# Fitting a minibinder to the helix and loops of a UPF0434 protein

The site posed a mixed chemical problem: a binder had to cover leucines, isoleucines and prolines, accommodate the charged residues among them, and satisfy exposed backbone along the loops. The target was the UPF0434 protein EBU74_07460 from a Betaproteobacteria bacterium, and the binder had 88 residues. All structures and binding outcomes here were computed, and none was checked by experiment.

Target sequence: MDSKLLEILACPRSKQPLTMGKGGRYLICESERIAYPIIDGIPHLLESSAIALQDITTADLAAPDHSPAANTPN

Starting binder: MEEEEEEEIEIAKLLVELALKMIKRLKKENRGKSGALYFYSEYKDGVLTLTIYISRGGKDKKLAIAAKVPPSTEKIFEKEFKKILKEN

Modelled complex:
Amino acid sequence: MDSKLLEILACPRSKQPLTMGKGGRYLICESERIAYPIIDGIPHLLESSAIALQDITTADLAAPDHSPAANTPN
Amino acid sequence: MEEEEEEEIEIAKLLVELALKMIKRLKKENRGKSGALYFYSEYKDGVLTLTIYISRGGKDKKLAIAAKVPPSTEKIFEKEFKKILKEN
């Protein structure tokens, strides 16, 4: 996805900027704790397409905090 | 004077390209059958929302995007998108 396009995309619910998930499959709205899928290069910015962050894999989450296995007891 | 307009034009063209992808995807998912395309846009609080859907026999498919852009970029987008729709 073009980086200039990514900078301007917004959450249709919160109107806040979105961030690209690490796997490039989701646009993440941190304030609402939801993600919107990117399918065939098209972001699906519909509230009906929103997915809770807990329902997507850790590999697809935003890159800033890839915790090394610091919390292994579980 | 011209540098900001060049970036705004580039951003507007990216949004048009994305909108055209949305149309192509909707037509593909409608399996080439006839159906009316509907376009809905709204610009509020600096956010342009564009919804495109195809309606056939009470069964609709839709895609939407939302983008935070200056009003000048929104105007360029509308002008360019309408121009392309008239040509096709």

The binder's first helix lay against the target's Lys4, Leu5 and Ile8 and reached its loop at Asp40 to Pro43. The binder's third strand made backbone hydrogen bonds to target Ile8, Ala10 and Leu45. Mutated positions always belong to the binder, and the starting design served as the first lead.

## The first helix and third strand

Lysine 21 to methionine, arginine 25 to lysine and lysine 68 to arginine were together predicted to be neutral. On the helix, Met21 kept the contact with target Ile42 and added Gly41, while Lys25 preserved the salt bridge to target Asp40. On the strand, Arg68 added a hydrogen bond to the target's Lys15 backbone. The extra contacts brought no evident benefit, and the lead stayed unchanged.

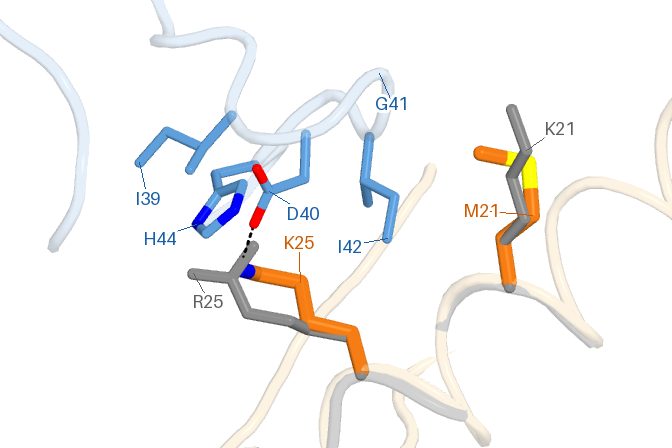
Arginine 25 to lysine and lysine 21 to methionine near target Asp40, Gly41 and Ile42, with old side chains gray, new ones orange and target residues blue. Throughout, dashed lines are the polar contacts of just the one model drawn; a bond that most other predictions lack is treated as absent in the text.

Isoleucine 11 to tyrosine, alanine 64 to glycine and glutamate 78 to methionine gave a predicted gain. Ile11, on the first helix, had only grazed target Ile8. The tyrosine packed against Lys4 and Ile8 and hydrogen-bonded to target Glu7, suiting a patch that is part greasy and part charged. Gly64 kept the strand's backbone bond to target Leu45 but gave up Leu46, which binder Thr51 now touched. Binder Leu14 also picked up Lys4 and Leu5, while position 78, on the second helix, made no steady contact. The tyrosine was a plausible cause, though it was not isolated. This mutant became the current lead.

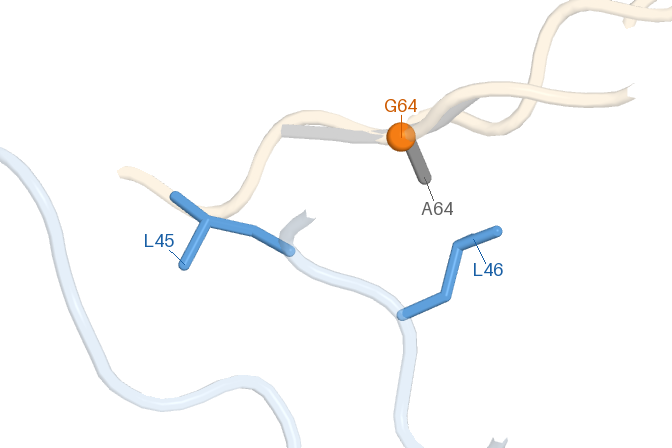
Alanine 64 to glycine beside target Leu45 and Leu46.

For glutamate 10 to tyrosine, leucine 18 to glutamine and alanine 66 to leucine, predicted affinity was far lower. No reliable pose emerged, so only the old contacts offered clues. On the helix, Glu10 had rested on target Lys4 and Leu18 on Pro43, while the strand's Ala66 had bonded to the target's Ala10 backbone beside Pro12. A polar amide may have suited the hydrophobic patch poorly, or leucine may have crowded the strand.

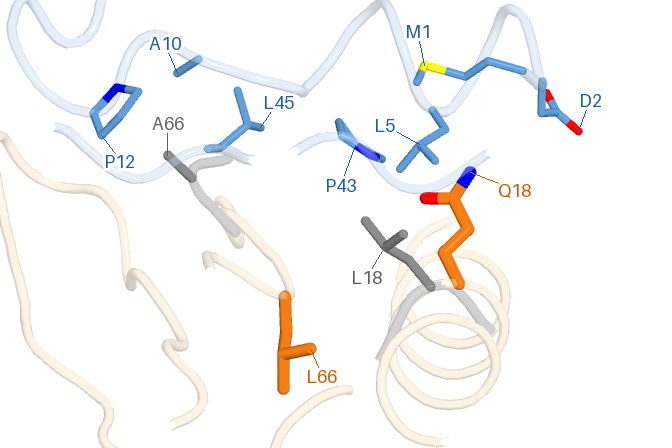
Leucine 18 to glutamine and alanine 66 to leucine, laid onto the earlier pose near target Leu5, Ala10, Pro12 and Pro43.

## The helix face over target Leu5 and Ile42

Leucine 18 to phenylalanine, arginine 25 to isoleucine and leucine 63 to tyrosine were predicted to be deleterious. Phe18 extended beyond target Pro43 to Leu5 and Ile42, but binder Leu14 lost Leu5. Ile25 still touched Ile42 but had no charge to pair with target Asp40. The strand's Tyr63 kept the leucine's contacts with target Ile42 and His44. The added packing apparently could not offset the missing salt bridge or the bulkier ring.

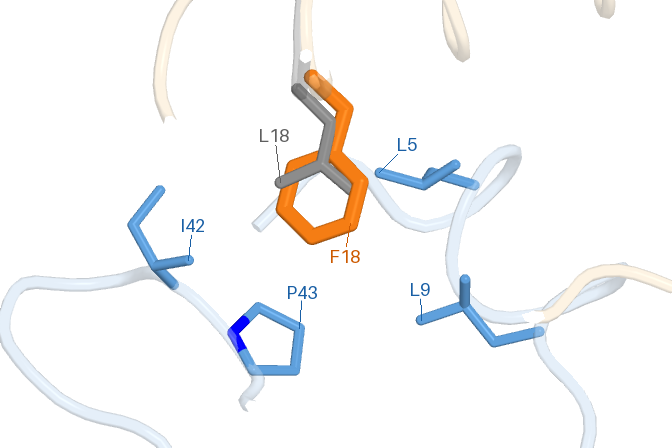
Leucine 18 to phenylalanine among target Leu5, Leu9, Ile42 and Pro43.

A large predicted loss followed tyrosine 11 to leucine, leucine 14 to phenylalanine and lysine 68 to glutamate. Leu11 retained only target Ile8, forfeiting Lys4 and the hydrogen bond to Glu7, and Phe14 no longer reached target Leu5. Glu68 kept its backbone bond to Ile8 despite the reversed charge. Binder Glu10 and Val69 also lost their contacts, suggesting a looser hold along the target's helix.

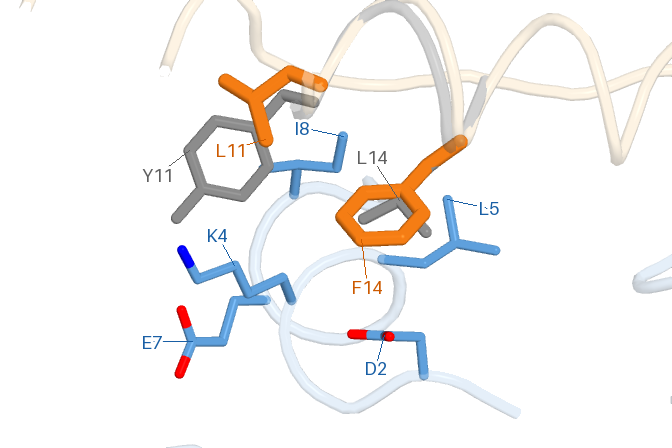
Leucine 14 to phenylalanine and tyrosine 11 to leucine facing target Lys4, Leu5, Glu7 and Ile8.

Leucine 14 to methionine, leucine 18 to phenylalanine and lysine 68 to glutamate were computed to be unfavorable. The binder adopted a different pose. Met14 moved from target Asp2, Lys4 and Leu5 to Ile8 and Leu9, and Phe18 left Pro43 for Leu5, Leu6, Ile8 and Leu9. Glu68 traded its backbone partner, target Ile8, for Leu45 and also engaged Leu46 and Glu47. These contacts reflected a rearranged complex and said little about each side chain's fit in the original one.

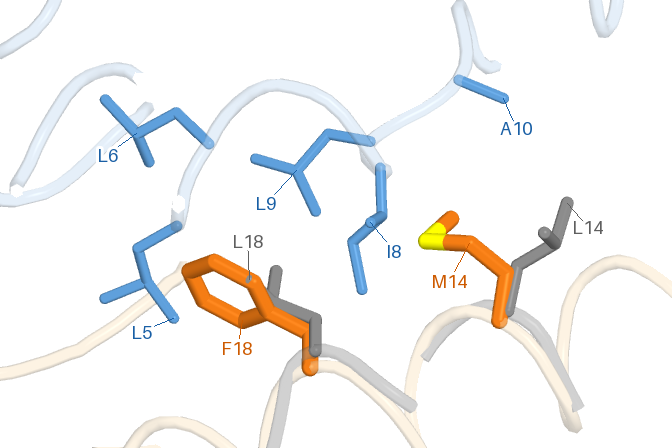
Leucine 18 to phenylalanine and leucine 14 to methionine near target Leu5, Ile8 and Leu9, with the old binder laid onto the new pose.

Leucine 14 to tryptophan, leucine 18 to glutamate and alanine 67 to phenylalanine were predicted to diminish binding sharply. Trp14 exchanged target Asp2 for Ile8, and the strand's Phe67 spread from Ile8 onto Leu5 and Leu9. Glu18 left target Pro43 and set a charged side chain against Leu5, a probably costly pairing. Although contacts formed elsewhere, binder Tyr11 lost its bond to Glu7, and binder Glu10 and Val69 disengaged.

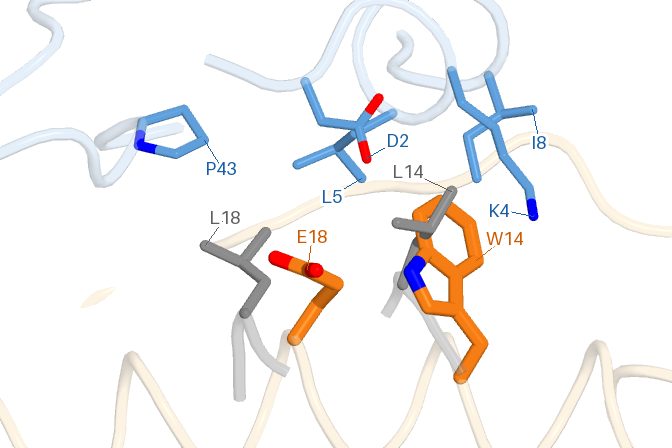
Leucine 14 to tryptophan and leucine 18 to glutamate near target Lys4, Leu5, Ile8 and Pro43.

## Polar contacts and their neighbors

With tyrosine 11 to glutamate, arginine 25 to histidine and glycine 64 to asparagine, predicted affinity was much lower. Glu11 scarcely reached target Ile8 and, unlike tyrosine, made no bond to the like-charged Glu7. His25, shorter than arginine and mostly uncharged, kept target Ile42 but lost the Asp40 salt bridge. Asn64 added packing on target Leu45 and Leu46 and a hydrogen bond to the Leu45 backbone, while binder Thr51 and Glu10 lost their contacts. The helix seemed to give up more than the strand gained.

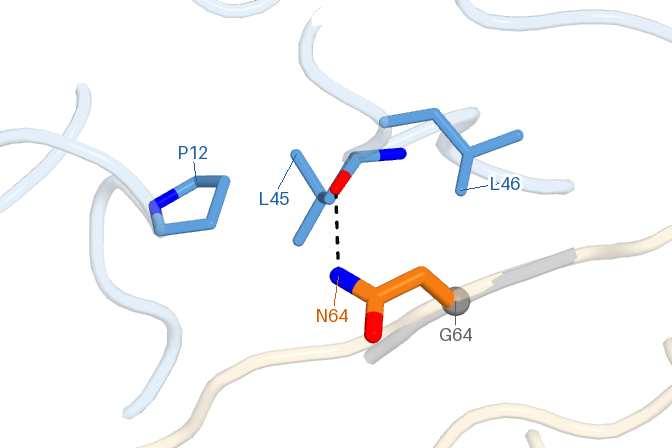
Glycine 64 to asparagine beside target Pro12, Leu45 and Leu46.

Glutamate 7 to methionine, leucine 14 to valine and arginine 25 to lysine left predicted affinity about level, so the lead was retained. Position 7, early in the helix, only brushed target Lys4 with either side chain. Val14 let go of target Asp2 but held Lys4 and Leu5, and Lys25 maintained the salt bridge. A smaller aliphatic residue thus appeared sufficient at position 14.

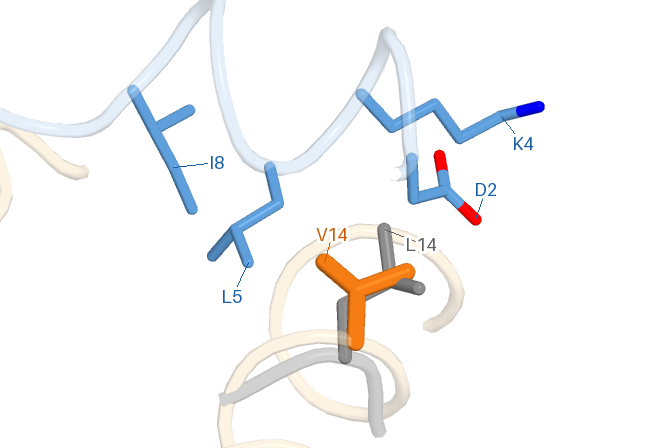
Leucine 14 to valine facing target Asp2, Lys4 and Leu5.

Arginine 25 to lysine, lysine 62 to tyrosine and valine 69 to isoleucine made no appreciable predicted difference. Lys25 again paired with target Asp40. Tyr62, on the third strand, largely withdrew from target Leu46. In the loop after that strand, Ile69 covered target Ile8 as valine had, though binder Ala67 lost that contact. These small packing changes seemed tolerable, and none was carried forward.

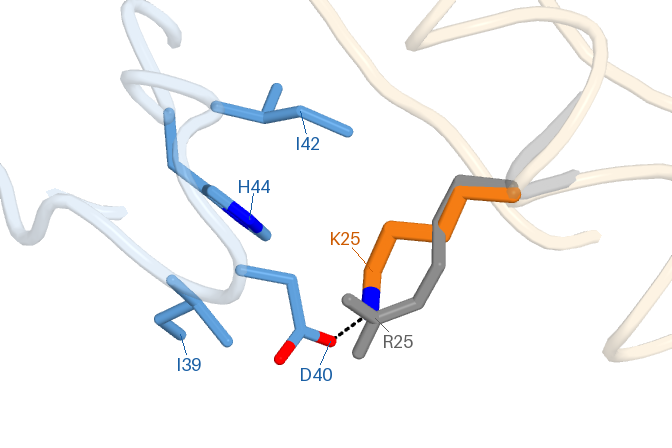
Arginine 25 to lysine near target Asp40 and Ile42.

## Where helix and strand meet the target's loops

The combination of leucine 14 to methionine, methionine 22 to phenylalanine and isoleucine 65 to lysine was computed to be strongly unfavorable. The complex could not be placed with confidence. Leu14 had covered target Asp2, Lys4 and Leu5, whereas the helix's Met22 and the strand's Ile65 had only skimmed target Ile42 and Leu45, respectively. Those light contacts did not explain so large an effect, although a charge at position 65 might have disturbed the binder's own packing.

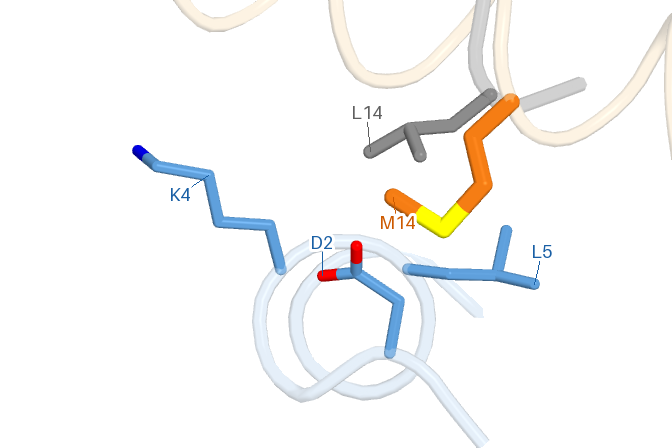
Leucine 14 to methionine, laid onto the earlier pose beside target Asp2, Lys4 and Leu5.

Alanine 66 to valine, lysine 68 to arginine and proline 71 to glutamate were predicted to boost binding. Val66 kept the backbone bond to target Ala10 and the Pro12 contact, and now packed on Ala10 too. Valine favors strands and may have filled this space without the reach of leucine. Arg68 again bonded to the target's Lys15 backbone, while position 71, on the second helix, had no lasting contact. Binder Arg25 gained a bond to the target's Ile39 backbone, but Gly64 lost its bond to Leu45 and Thr51 left Leu46. Arg68 had also appeared in a neutral mutant, which hinted at Val66 without establishing it. All three mutations entered the current lead.

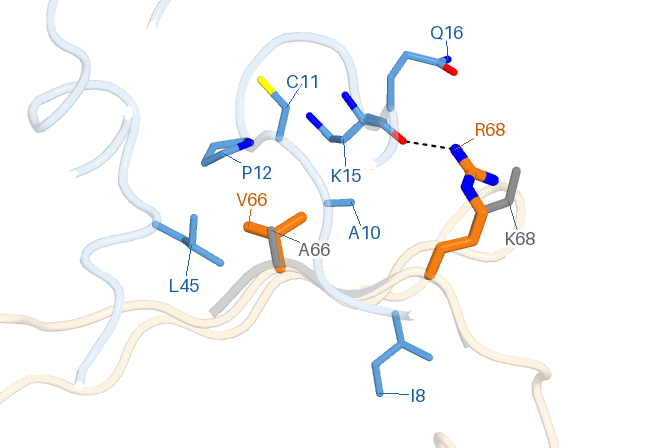
Alanine 66 to valine and lysine 68 to arginine near target Ile8, Ala10, Pro12 and Lys15.

Valine 16 to alanine, tyrosine 40 to aspartate and lysine 62 to glutamate were predicted to be neutral and were not kept. Position 16 on the first helix and position 40 on the first strand had no steady target contact before or after. Glu62 packed on target Leu46 as lysine had, suggesting that charge mattered little there. A new salt bridge from binder Glu7 to target Lys4 brought no clear advantage.

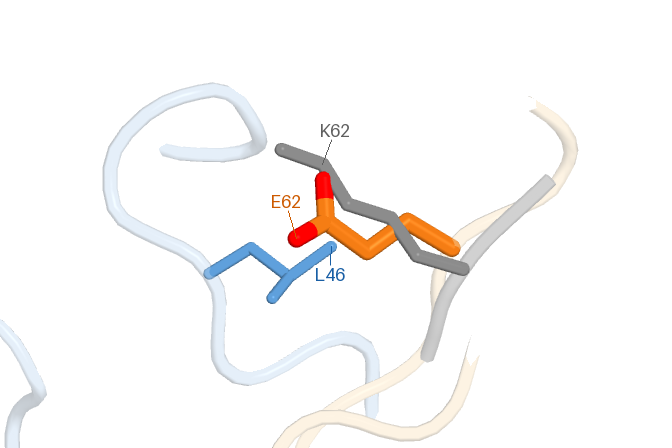
Lysine 62 to glutamate beside target Leu46.

## The length of the first helix

Glutamate 10 to tyrosine, leucine 18 to tryptophan and methionine 22 to isoleucine produced a predicted loss. Tyr10 still packed on target Lys4 but replaced that salt bridge with a hydrogen bond to target Asp2. Trp18 added target Leu9 and Leu45 to Leu5 and Pro43, and Ile22 remained at the fringe of Ile42. Broader contact again failed to help, perhaps because the indole fitted poorly or the ion pair was missed.

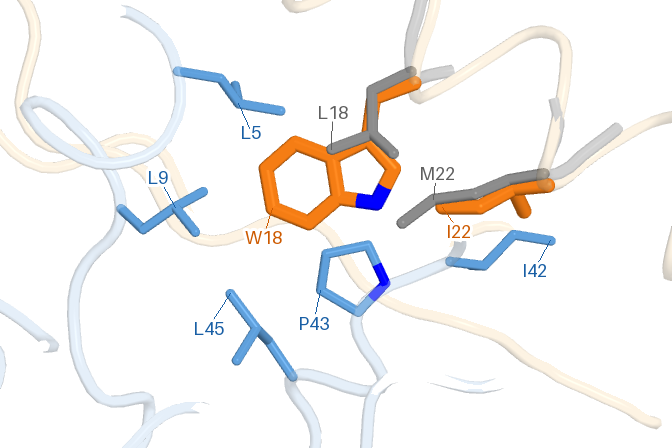
Leucine 18 to tryptophan and methionine 22 to isoleucine near target Leu5, Leu9, Ile42, Pro43 and Leu45.

Predicted affinity was essentially unchanged by glutamate 7 to arginine, arginine 25 to lysine and aspartate 60 to valine, and the lead stood. Neither position 7 nor loop position 60 engaged the target steadily. Lys25 dropped the bond to the target's Ile39 backbone but kept Asp40 and Ile42, so the charge pairing probably mattered more than that extra bond.

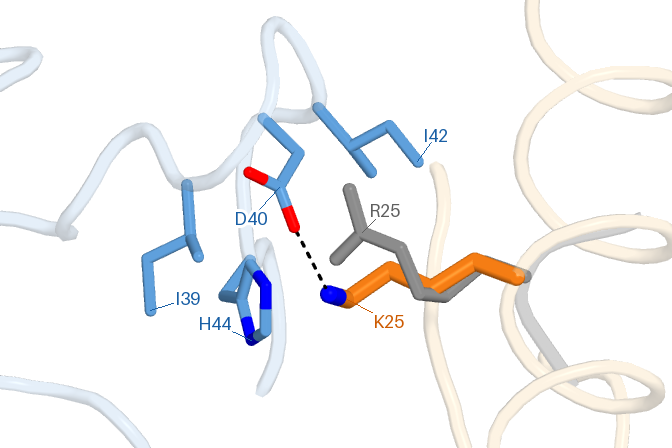
Arginine 25 to lysine beside target Ile39, Asp40 and Ile42.

Glutamate 7 to serine, leucine 18 to phenylalanine and alanine 67 to phenylalanine were predicted to diminish binding. Ser7, like the glutamate, stayed clear of the target. Phe18 added target Ile42, Phe67 added Leu5 and Leu9, and binder Gly64 regained its bond to Leu45. However, binder Leu14 lost target Asp2 and Leu5, and binder Lys21 lost Ile42. The two rings may have propped the helix away from the surface.

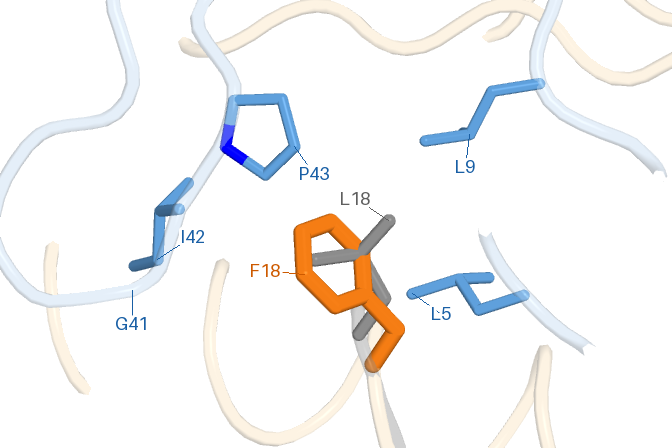
Leucine 18 to phenylalanine among target Leu5, Leu9, Ile42 and Pro43.

## What the site favors

The best design carried Tyr11, Gly64, Val66, Arg68, Glu71 and Met78. Its modelled interface was confident, and its predicted binding was far better than that of the starting design.

Final binder: MEEEEEEEIEYAKLLVELALKMIKRLKKENRGKSGALYFYSEYKDGVLTLTIYISRGGKDKKLGIVARVPESTEKIFMKEFKKILKEN

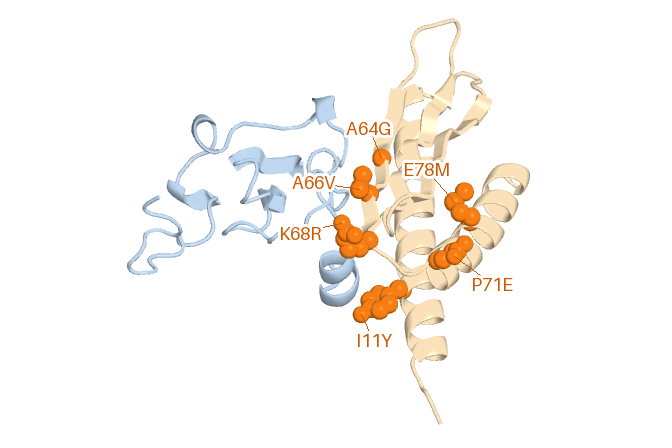
The final complex, with the target pale blue, the binder pale orange and side chains that differ from the start as orange spheres.

Because mutations came in groups, individual preferences remain inferences. On the binder's first helix, the predictions favor tyrosine at 11 to span target Lys4, Glu7 and Ile8, and glutamate at 10 beside Lys4. They favor leucine or valine at 14 and leucine at 18 over target Leu5 and Pro43. Position 25 suits a long cation, arginine or lysine, facing target Asp40.

On the third strand, they favor backbone bonds from positions 66 and 68 to target Ala10 and Ile8, with valine at 66, alanine at 67 and arginine or lysine at 68. Positions 7 and 62 appear tolerant.

The predictions argue against aromatics at 14, 18 or 67, methionine at 14, polar residues at 18, glutamate at 68, and giving up the tyrosine at 11 or the charge at 25. Across this site, compact side chains that preserved the existing contacts were generally favored over larger ones that touched more of the target.